# Designing a nanobody against the PC4 C-terminal domain

The target was a transcriptional coactivator p15 (PC4) C-terminal domain-containing protein from Bryopsida.

Target sequence: MPKRKGNATNHSDEDEEGTNHNQKTISGDGDSVVAVELSRNRKVVVKKFKGKVFVDIREFFNKEGNELPGKKGISLPLDQWKMFQSHFTGIQELIQSLN

Starting nanobody (numbered sequentially along the chain): QVQLQESGGGLVAAGGSLRLSCAASGNTDSIGYMGWYRQAPGKERELVASISDDGSTNYADSVKGRFTISRDNAKNTVYLAMASLKPEDTAVYYCAAMPYGFSPEFADDEDAYDYWGQGTQVTVSS

Modelled complex:
Amino acid sequence: MPKRKGNATNHSDEDEEGTNHNQKTISGDGDSVVAVELSRNRKVVVKKFKGKVFVDIREFFNKEGNELPGKKGISLPLDQWKMFQSHFTGIQELIQSLN
Amino acid sequence: QVQLQESGGGLVAAGGSLRLSCAASGNTDSIGYMGWYRQAPGKERELVASISDDGSTNYADSVKGRFTISRDNAKNTVYLAMASLKPEDTAVYYCAAMPYGFSPEFADDEDAYDYWGQGTQVTVSS
Repeated sequence: MPKRKGNATNHSDEDEEGTNHNQKTISGDGDSVVAVELSRNRKVVVKKFKGKVFVDIREFFNKEGNELPGKKGISLPLDQWKMFQSHFTGIQELIQSLN
Repeated sequence: QVQLQESGGGLVAAGGSLRLSCAASGNTDSIGYMGWYRQAPGKERELVASISDDGSTNYADSVKGRFTISRDNAKNTVYLAMASLKPEDTAVYYCAAMPYGFSPEFADDEDAYDYWGQGTQVTVSS
């Protein structure tokens, strides 16, 4: 009875398997878009639900031909994403100092 | 596909207790929040309680202090312990489940729950 756009369908048709670079932006149904494929099973997905945009960074797994969201991940409301974004330079400096 | 099967409903006298169970099967490893909704005749379906896989809970104000939601992740089962039941609690109770990938702010939003059971009747006699 209740339904949500994207959950029943997006996992089956948003895997661009065989993509060499994992850099392509993949258009979904308009409410969930894979922005980055960090690895074969880890993705950054930008989602919109009830007028709110949020960013989900998550492992996915395959079951019976369907790619499904796994437990390992985090959903960031837009304000937390903006906080992360505002500290990007500082994070990069720390990365350089520890390499 | 996730299938949800409720049990434990029935007729109980006011002031009594019931415990509802909901067993999930299928792609249960993709499920974050589970919860209970209820619908009385002629009324809209409303959240009763929800629980995440790490144990975070939400309750409707009308049931706080009387109902307790709990979850056994190893059994893929969610429970609703109902105490001090009132005739106003009479409704069909539905188990519902939400996949991972939602912000916690949607834990009480009915539209975020993709999977639903068939419902179990709870009738509280006066």

All structures and binding effects described here were predicted by computation, and none was measured in the laboratory.

## Step 1: Y100L/F102L

Two aromatic residues in the binder's CDR3 became leucine. Tyr100 had rested against the target's Arg58, Pro69, Gly70 and Lys71, and Phe102 against its Phe49 and Phe54. Predicted affinity fell sharply, and no reliable bound arrangement emerged. Leucine is hydrophobic but has no flat ring, so one or both sites probably depended on aromatic packing.

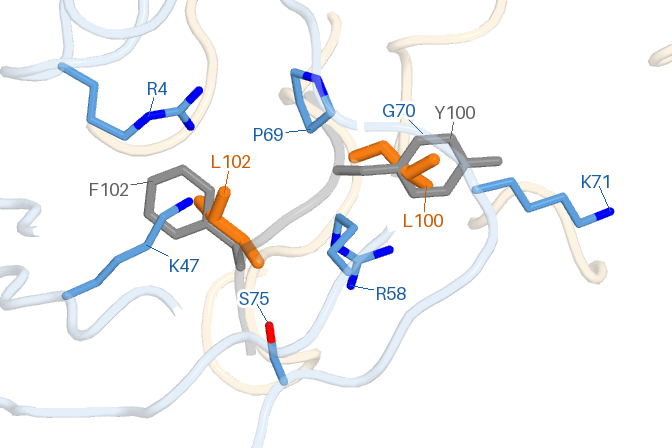
Y100L/F102L overlaid on the earlier pose, with old side chains gray, new ones orange and target residues, including Arg58, Pro69 and Lys71, blue. Only one of the repeated predictions is pictured each time, with dashes for its possible hydrogen bonds; the text goes by what most predictions agree on, which may be fewer bonds.

## Step 2: N27F/Y113F

Asn27, in CDR1, lay against the target's Lys63 and Leu68, while Tyr113, in CDR3, had no persistent contact. The variant was predicted to bind far worse and could not be placed with confidence. Both changes removed hydrogen-bonding groups, but the contacts did not reveal which mattered.

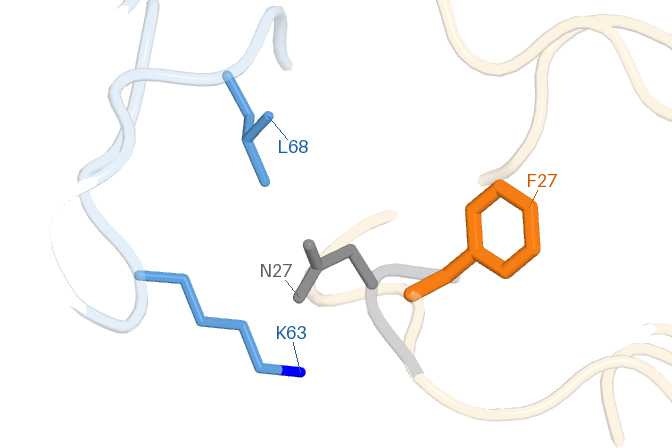
N27F overlaid on the earlier pose beside target Lys63 and Leu68.

## Step 3: S30T/D114R

Ser30, in CDR1, sat against the target's Phe61, Leu68 and Pro69, and Asp114, in CDR3, only grazed its Arg4. Predicted affinity rose, and this design became the current lead.

Thr30 kept the packing on Phe61 and Leu68 and formed a hydrogen bond to the Pro69 backbone. Threonine plausibly suited this spot by offering a methyl group to the hydrophobic residues and a hydroxyl to the main chain. Arg114 made no lasting contact, though its contribution could not be separated.

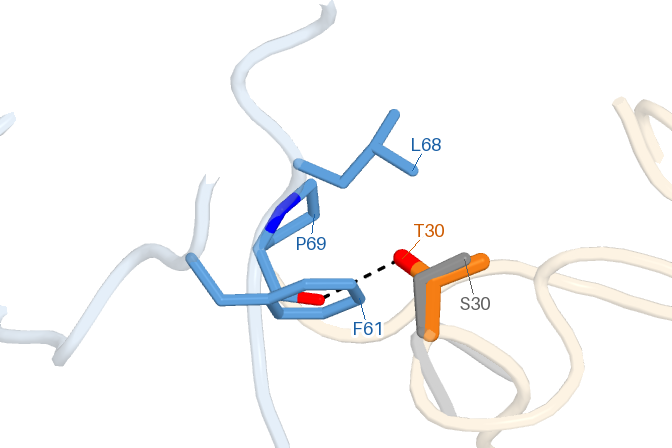
S30T with target Phe61, Leu68 and Pro69.

## Step 4: N27W/D109T

These changes replaced Asn27, still against the target's Lys63 and Leu68, and CDR3's Asp109, which formed a salt bridge with target Lys50. The pair was computed to be favorable and joined the current lead.

Trp27 spread across Lys63, Glu64, Asn66 and Leu68 and hydrogen-bonded to Glu64. Thr109 still touched Lys50 without the salt bridge, and the binder's Gly26 lost its backbone hydrogen bond to Lys63. The indole may have outweighed these losses by combining a broad surface with a hydrogen-bond donor, which phenylalanine lacks.

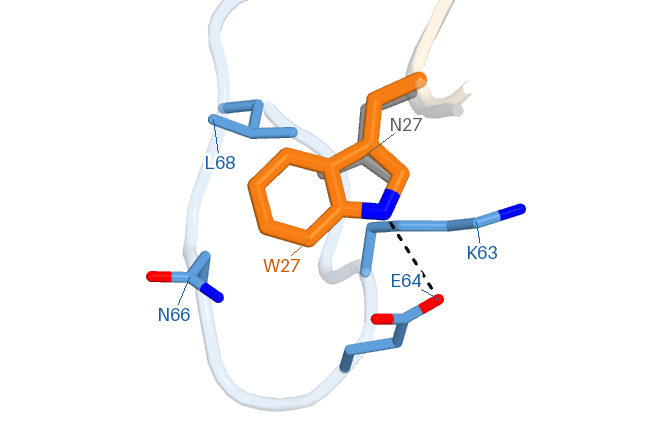
N27W with target Lys63, Glu64, Asn66 and Leu68.

## Step 5: W27N/F106A

Trp27, covering the target's Lys63, Glu64, Asn66 and Leu68, reverted to asparagine. Phe106, in CDR3 against target Phe49, Lys52 and Phe54, became alanine. Predicted affinity was much lower.

Asn27 reached only Lys63 and Leu68, and Ala106 had no stable contact. The binder's Ser103 also left Phe54, and its Glu105 lost a salt bridge to Lys52. Beyond the cost of the reversion, this suggested that the Phe106 ring helped seat the neighboring loop.

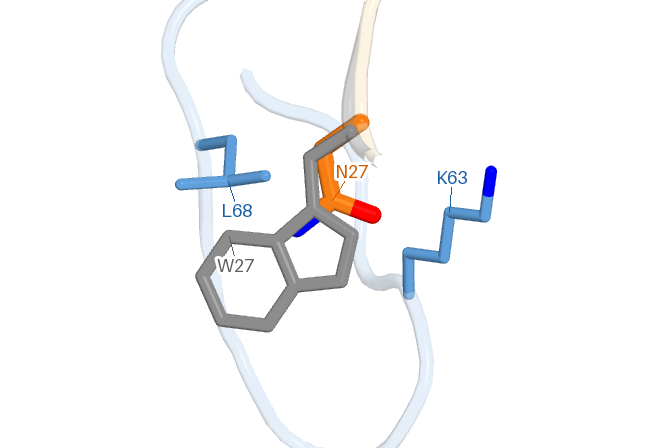
W27N beside target Lys63 and Leu68, with the old binder superimposed on the new pose.

## Step 6: D29S/P99A

The binder's Asp29, in CDR1, leaned on target Phe61, and Pro99, in CDR3, just brushed target Pro69. Replacing them was expected to reduce affinity greatly, and no dependable pose was found. Such modest contacts did not explain the result, although losing proline's rigidity might have loosened CDR3.

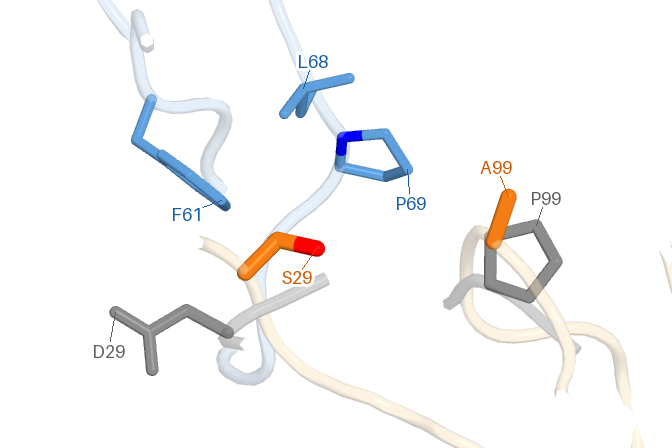
D29S/P99A overlaid on the earlier pose near target Phe61, Leu68 and Pro69.

## Step 7: D53S/P104E

Asp53, in CDR2, formed a salt bridge with target Lys71, while Pro104, in CDR3, had slight contact with target Ser75. This variant was predicted to bind better and became the current lead.

Ser53 only skimmed Lys71, and Glu104 only skimmed Ser75 and Gln80. Next door, however, the binder's Ser103 moved from Phe54 onto Ser75 and Pro77, and its Glu105 also gained Pro77. Removing the proline may have let the loop settle there, though neither change was tested alone.

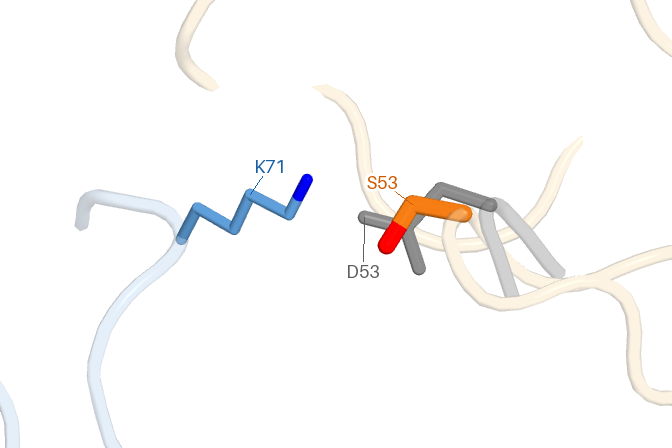
D53S beside target Lys71.

## Step 8: G101L/F102A

In CDR3, Gly101 hydrogen-bonded through its backbone to the target's Lys47 and Ser75, and Phe102 lay on target Phe49. Predicted affinity fell steeply, with no convincing placement of the binder. Leucine probably crowded a close backbone approach, and alanine could not supply the ring's packing.

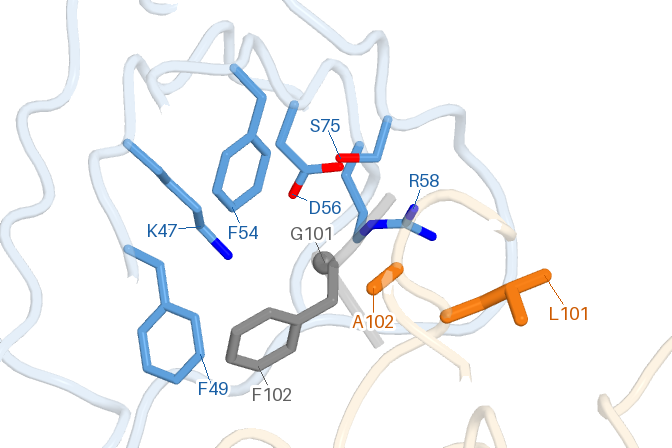
G101L/F102A overlaid on the earlier pose near target Lys47, Phe49, Phe54 and Ser75.

## Step 9: G101T/F102L

The same binder residues, Gly101 bonded to Lys47 and Ser75 and Phe102 against Phe49, became threonine and leucine. The combination was computed to be strongly unfavorable, and the pose was again uncertain. Even these milder substitutions suggested a need for glycine's compactness, phenylalanine's shape or both.

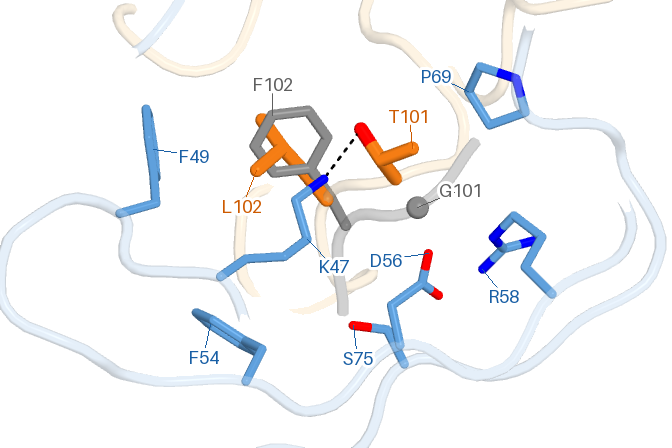
G101T/F102L with target Lys47, Phe49, Phe54 and Ser75.

## Step 10: S53Y/D111K

Ser53 was at the fringe of target Lys71. Asp111, in CDR3, packed and formed a salt bridge with target Lys50, but also lay near the target's like-charged Asp29. The variant was predicted to bind much worse.

Tyr53 packed on Lys71, and Lys111 switched partners to make a salt bridge with target Asp29. That pairing may have been a poor substitute for the one with Lys50, although the bulky tyrosine could also have been responsible.

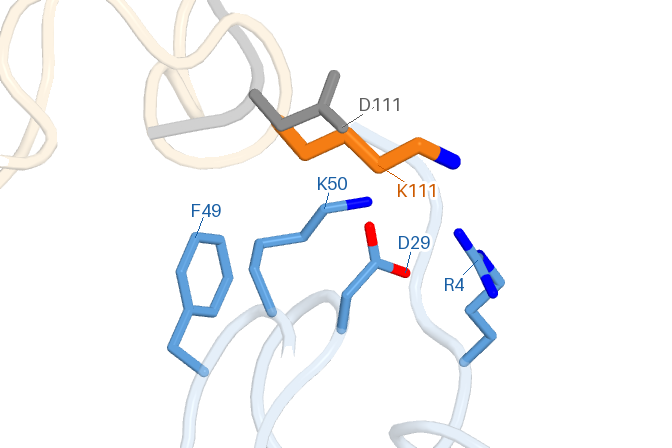
D111K with target Asp29, Phe49 and Lys50.

## Step 11: F102V/A112P

The CDR3 residues Phe102 and Ala112 both touched target Phe49. With valine and proline in their places, predicted affinity was far lower and no trustworthy pose remained. Valine was probably too short to replace the ring, and proline may have distorted the loop.

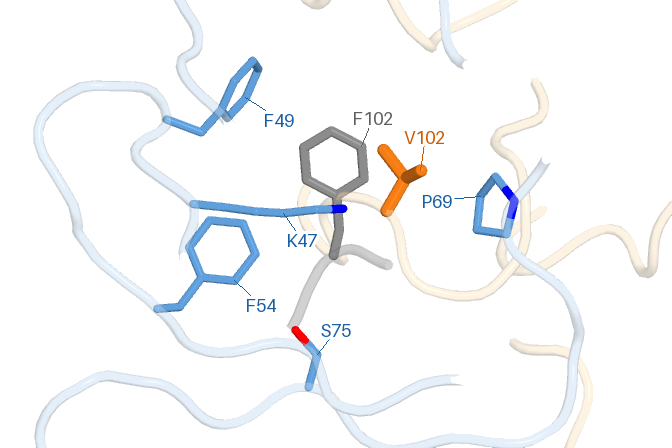
F102V overlaid on the earlier pose near target Lys47, Phe49 and Phe54.

## Step 12: Y100W/F102W

Tryptophan replaced both Tyr100, against the target's Arg58, Pro69, Gly70 and Lys71, and Phe102, against its Phe49. This was expected to reduce affinity substantially.

Trp100 kept all its partners, and Trp102 reached Phe54 as well as Phe49. However, the binder's Ser103 lost its packing on Ser75 and Pro77, and Glu105 left Pro77. The larger rings apparently displaced the adjoining stretch of CDR3, so aromatic character alone did not seem sufficient.

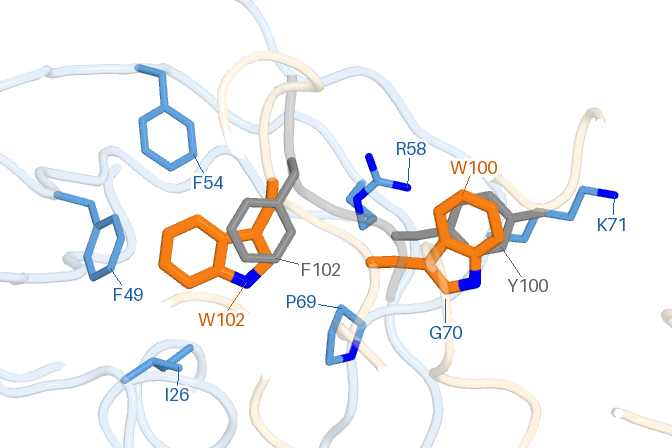
Y100W/F102W with target Phe49, Phe54, Arg58, Pro69, Gly70 and Lys71.

## Step 13: W27N/D111A

Trp27, on the target patch from Lys63 to Leu68, again reverted to asparagine, and Asp111, paired with target Lys50, became alanine. Predicted affinity fell.

Asn27 retained only Lys63 and Leu68, Ala111 touched Phe49 instead of Lys50, and the binder's Ser103 lost a backbone hydrogen bond to Ser75. Relieving the repulsion with target Asp29 evidently did not compensate. The decline was milder than in step 5, which shared the reversion, hinting that Phe106 mattered more than Asp111, though the leads differed.

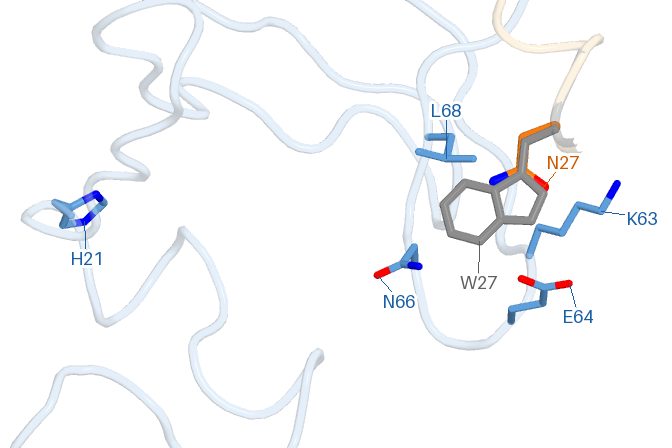
W27N with target Lys63, Glu64, Asn66 and Leu68.

## Step 14: D29L/E104L

Leucine replaced the binder's Asp29, against target Phe61, and Glu104, lightly touching target Ser75 and Gln80. The pair was computed to be highly unfavorable and gave no credible pose. The contacts offered little explanation, but both changes removed negative charge that may have complemented this lysine-rich surface.

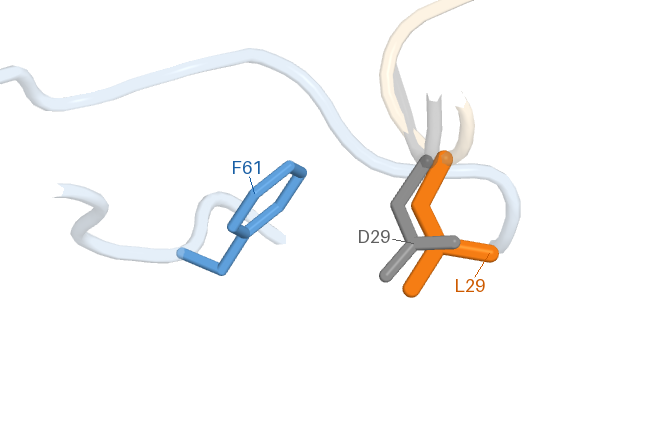
D29L overlaid on the earlier pose beside target Phe61.

## Step 15: G101V/S103T

Gly101 made backbone hydrogen bonds to the target's Lys47 and Ser75. Ser103 made another to Ser75 and packed on Ser75 and Pro77. Predicted affinity fell markedly.

Val101 packed on Lys47 and Pro69, and Thr103 on Ser75 alone, but the backbone hydrogen bonds were gone. The binder's Glu105 also left Pro77, and Phe106 left Lys52. Branched side chains probably held the main chain too far from the target.

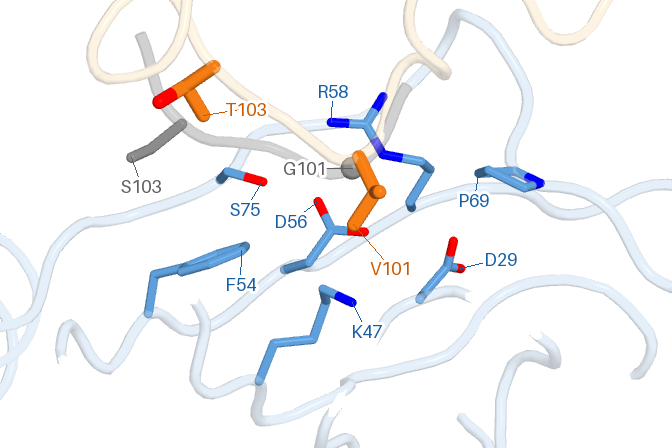
G101V/S103T with target Lys47, Pro69 and Ser75.

## Step 16: Y100F/E105R

Tyr100 lay on the target's Arg58, Pro69, Gly70 and Lys71, while Glu105 formed a salt bridge with its Lys52 and touched Pro77. The variant was predicted to bind far worse, with no well-defined pose. Arginine would have put a positive charge beside Lys52, a likely penalty, though the missing tyrosine hydroxyl may also have counted.

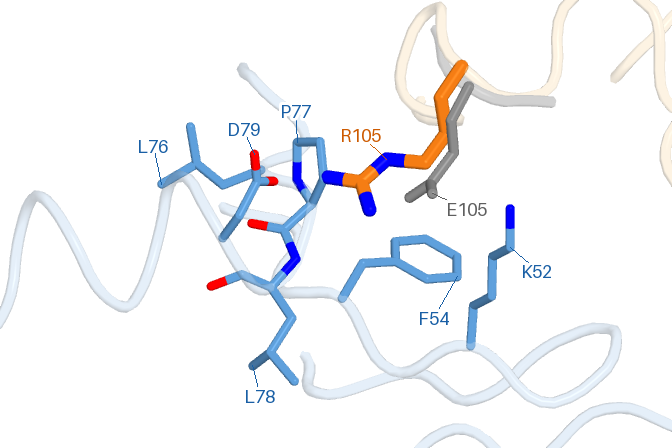
E105R overlaid on the earlier pose near target Lys52, Phe54 and Pro77.

## The final design

The best design came from step 7 and carried N27W/S30T/D53S/P104E/D109T/D114R. It was predicted to bind far better than the starting nanobody, with moderate confidence in the modelled interface.

Final sequence: QVQLQESGGGLVAAGGSLRLSCAASGWTDTIGYMGWYRQAPGKERELVASISSDGSTNYADSVKGRFTISRDNAKNTVYLAMASLKPEDTAVYYCAAMPYGFSEEFADTEDAYRYWGQGTQVTVSS

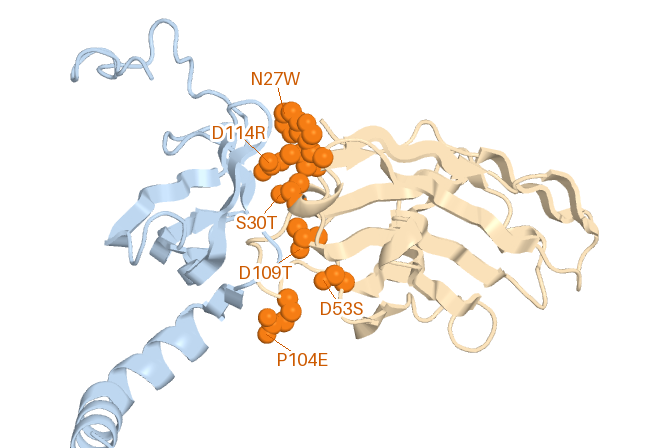
The final complex, with the target pale blue, the binder pale orange and side chains that differ from the start as orange spheres.

## What this target wants from a binder

The predictions favored a closely fitted CDR3. Tyr100 covered the target's Arg58 and Pro69 to Lys71, and Phe102, Phe106 and Ala112 gathered around its Phe49. Small residues, Gly101 and Ser103, allowed backbone hydrogen bonds to the target, while the acidic Glu105 and Asp111 paired with its Lys52 and Lys50. The salt bridges from binder positions 53 and 109 appeared dispensable.

In CDR1, the predictions favored side chains that both pack and hydrogen-bond: tryptophan at 27, reaching target Glu64, and threonine at 30, reaching the Pro69 backbone. They also supported keeping the binder's Asp29 against Phe61.

Because changes came in pairs, individual assignments remained inferences. Taken together, the predictions argued against adding a side chain at binder position 101, shrinking or enlarging the rings at 100 and 102, removing the ring at 106, or reversing the charge at 105 or 111.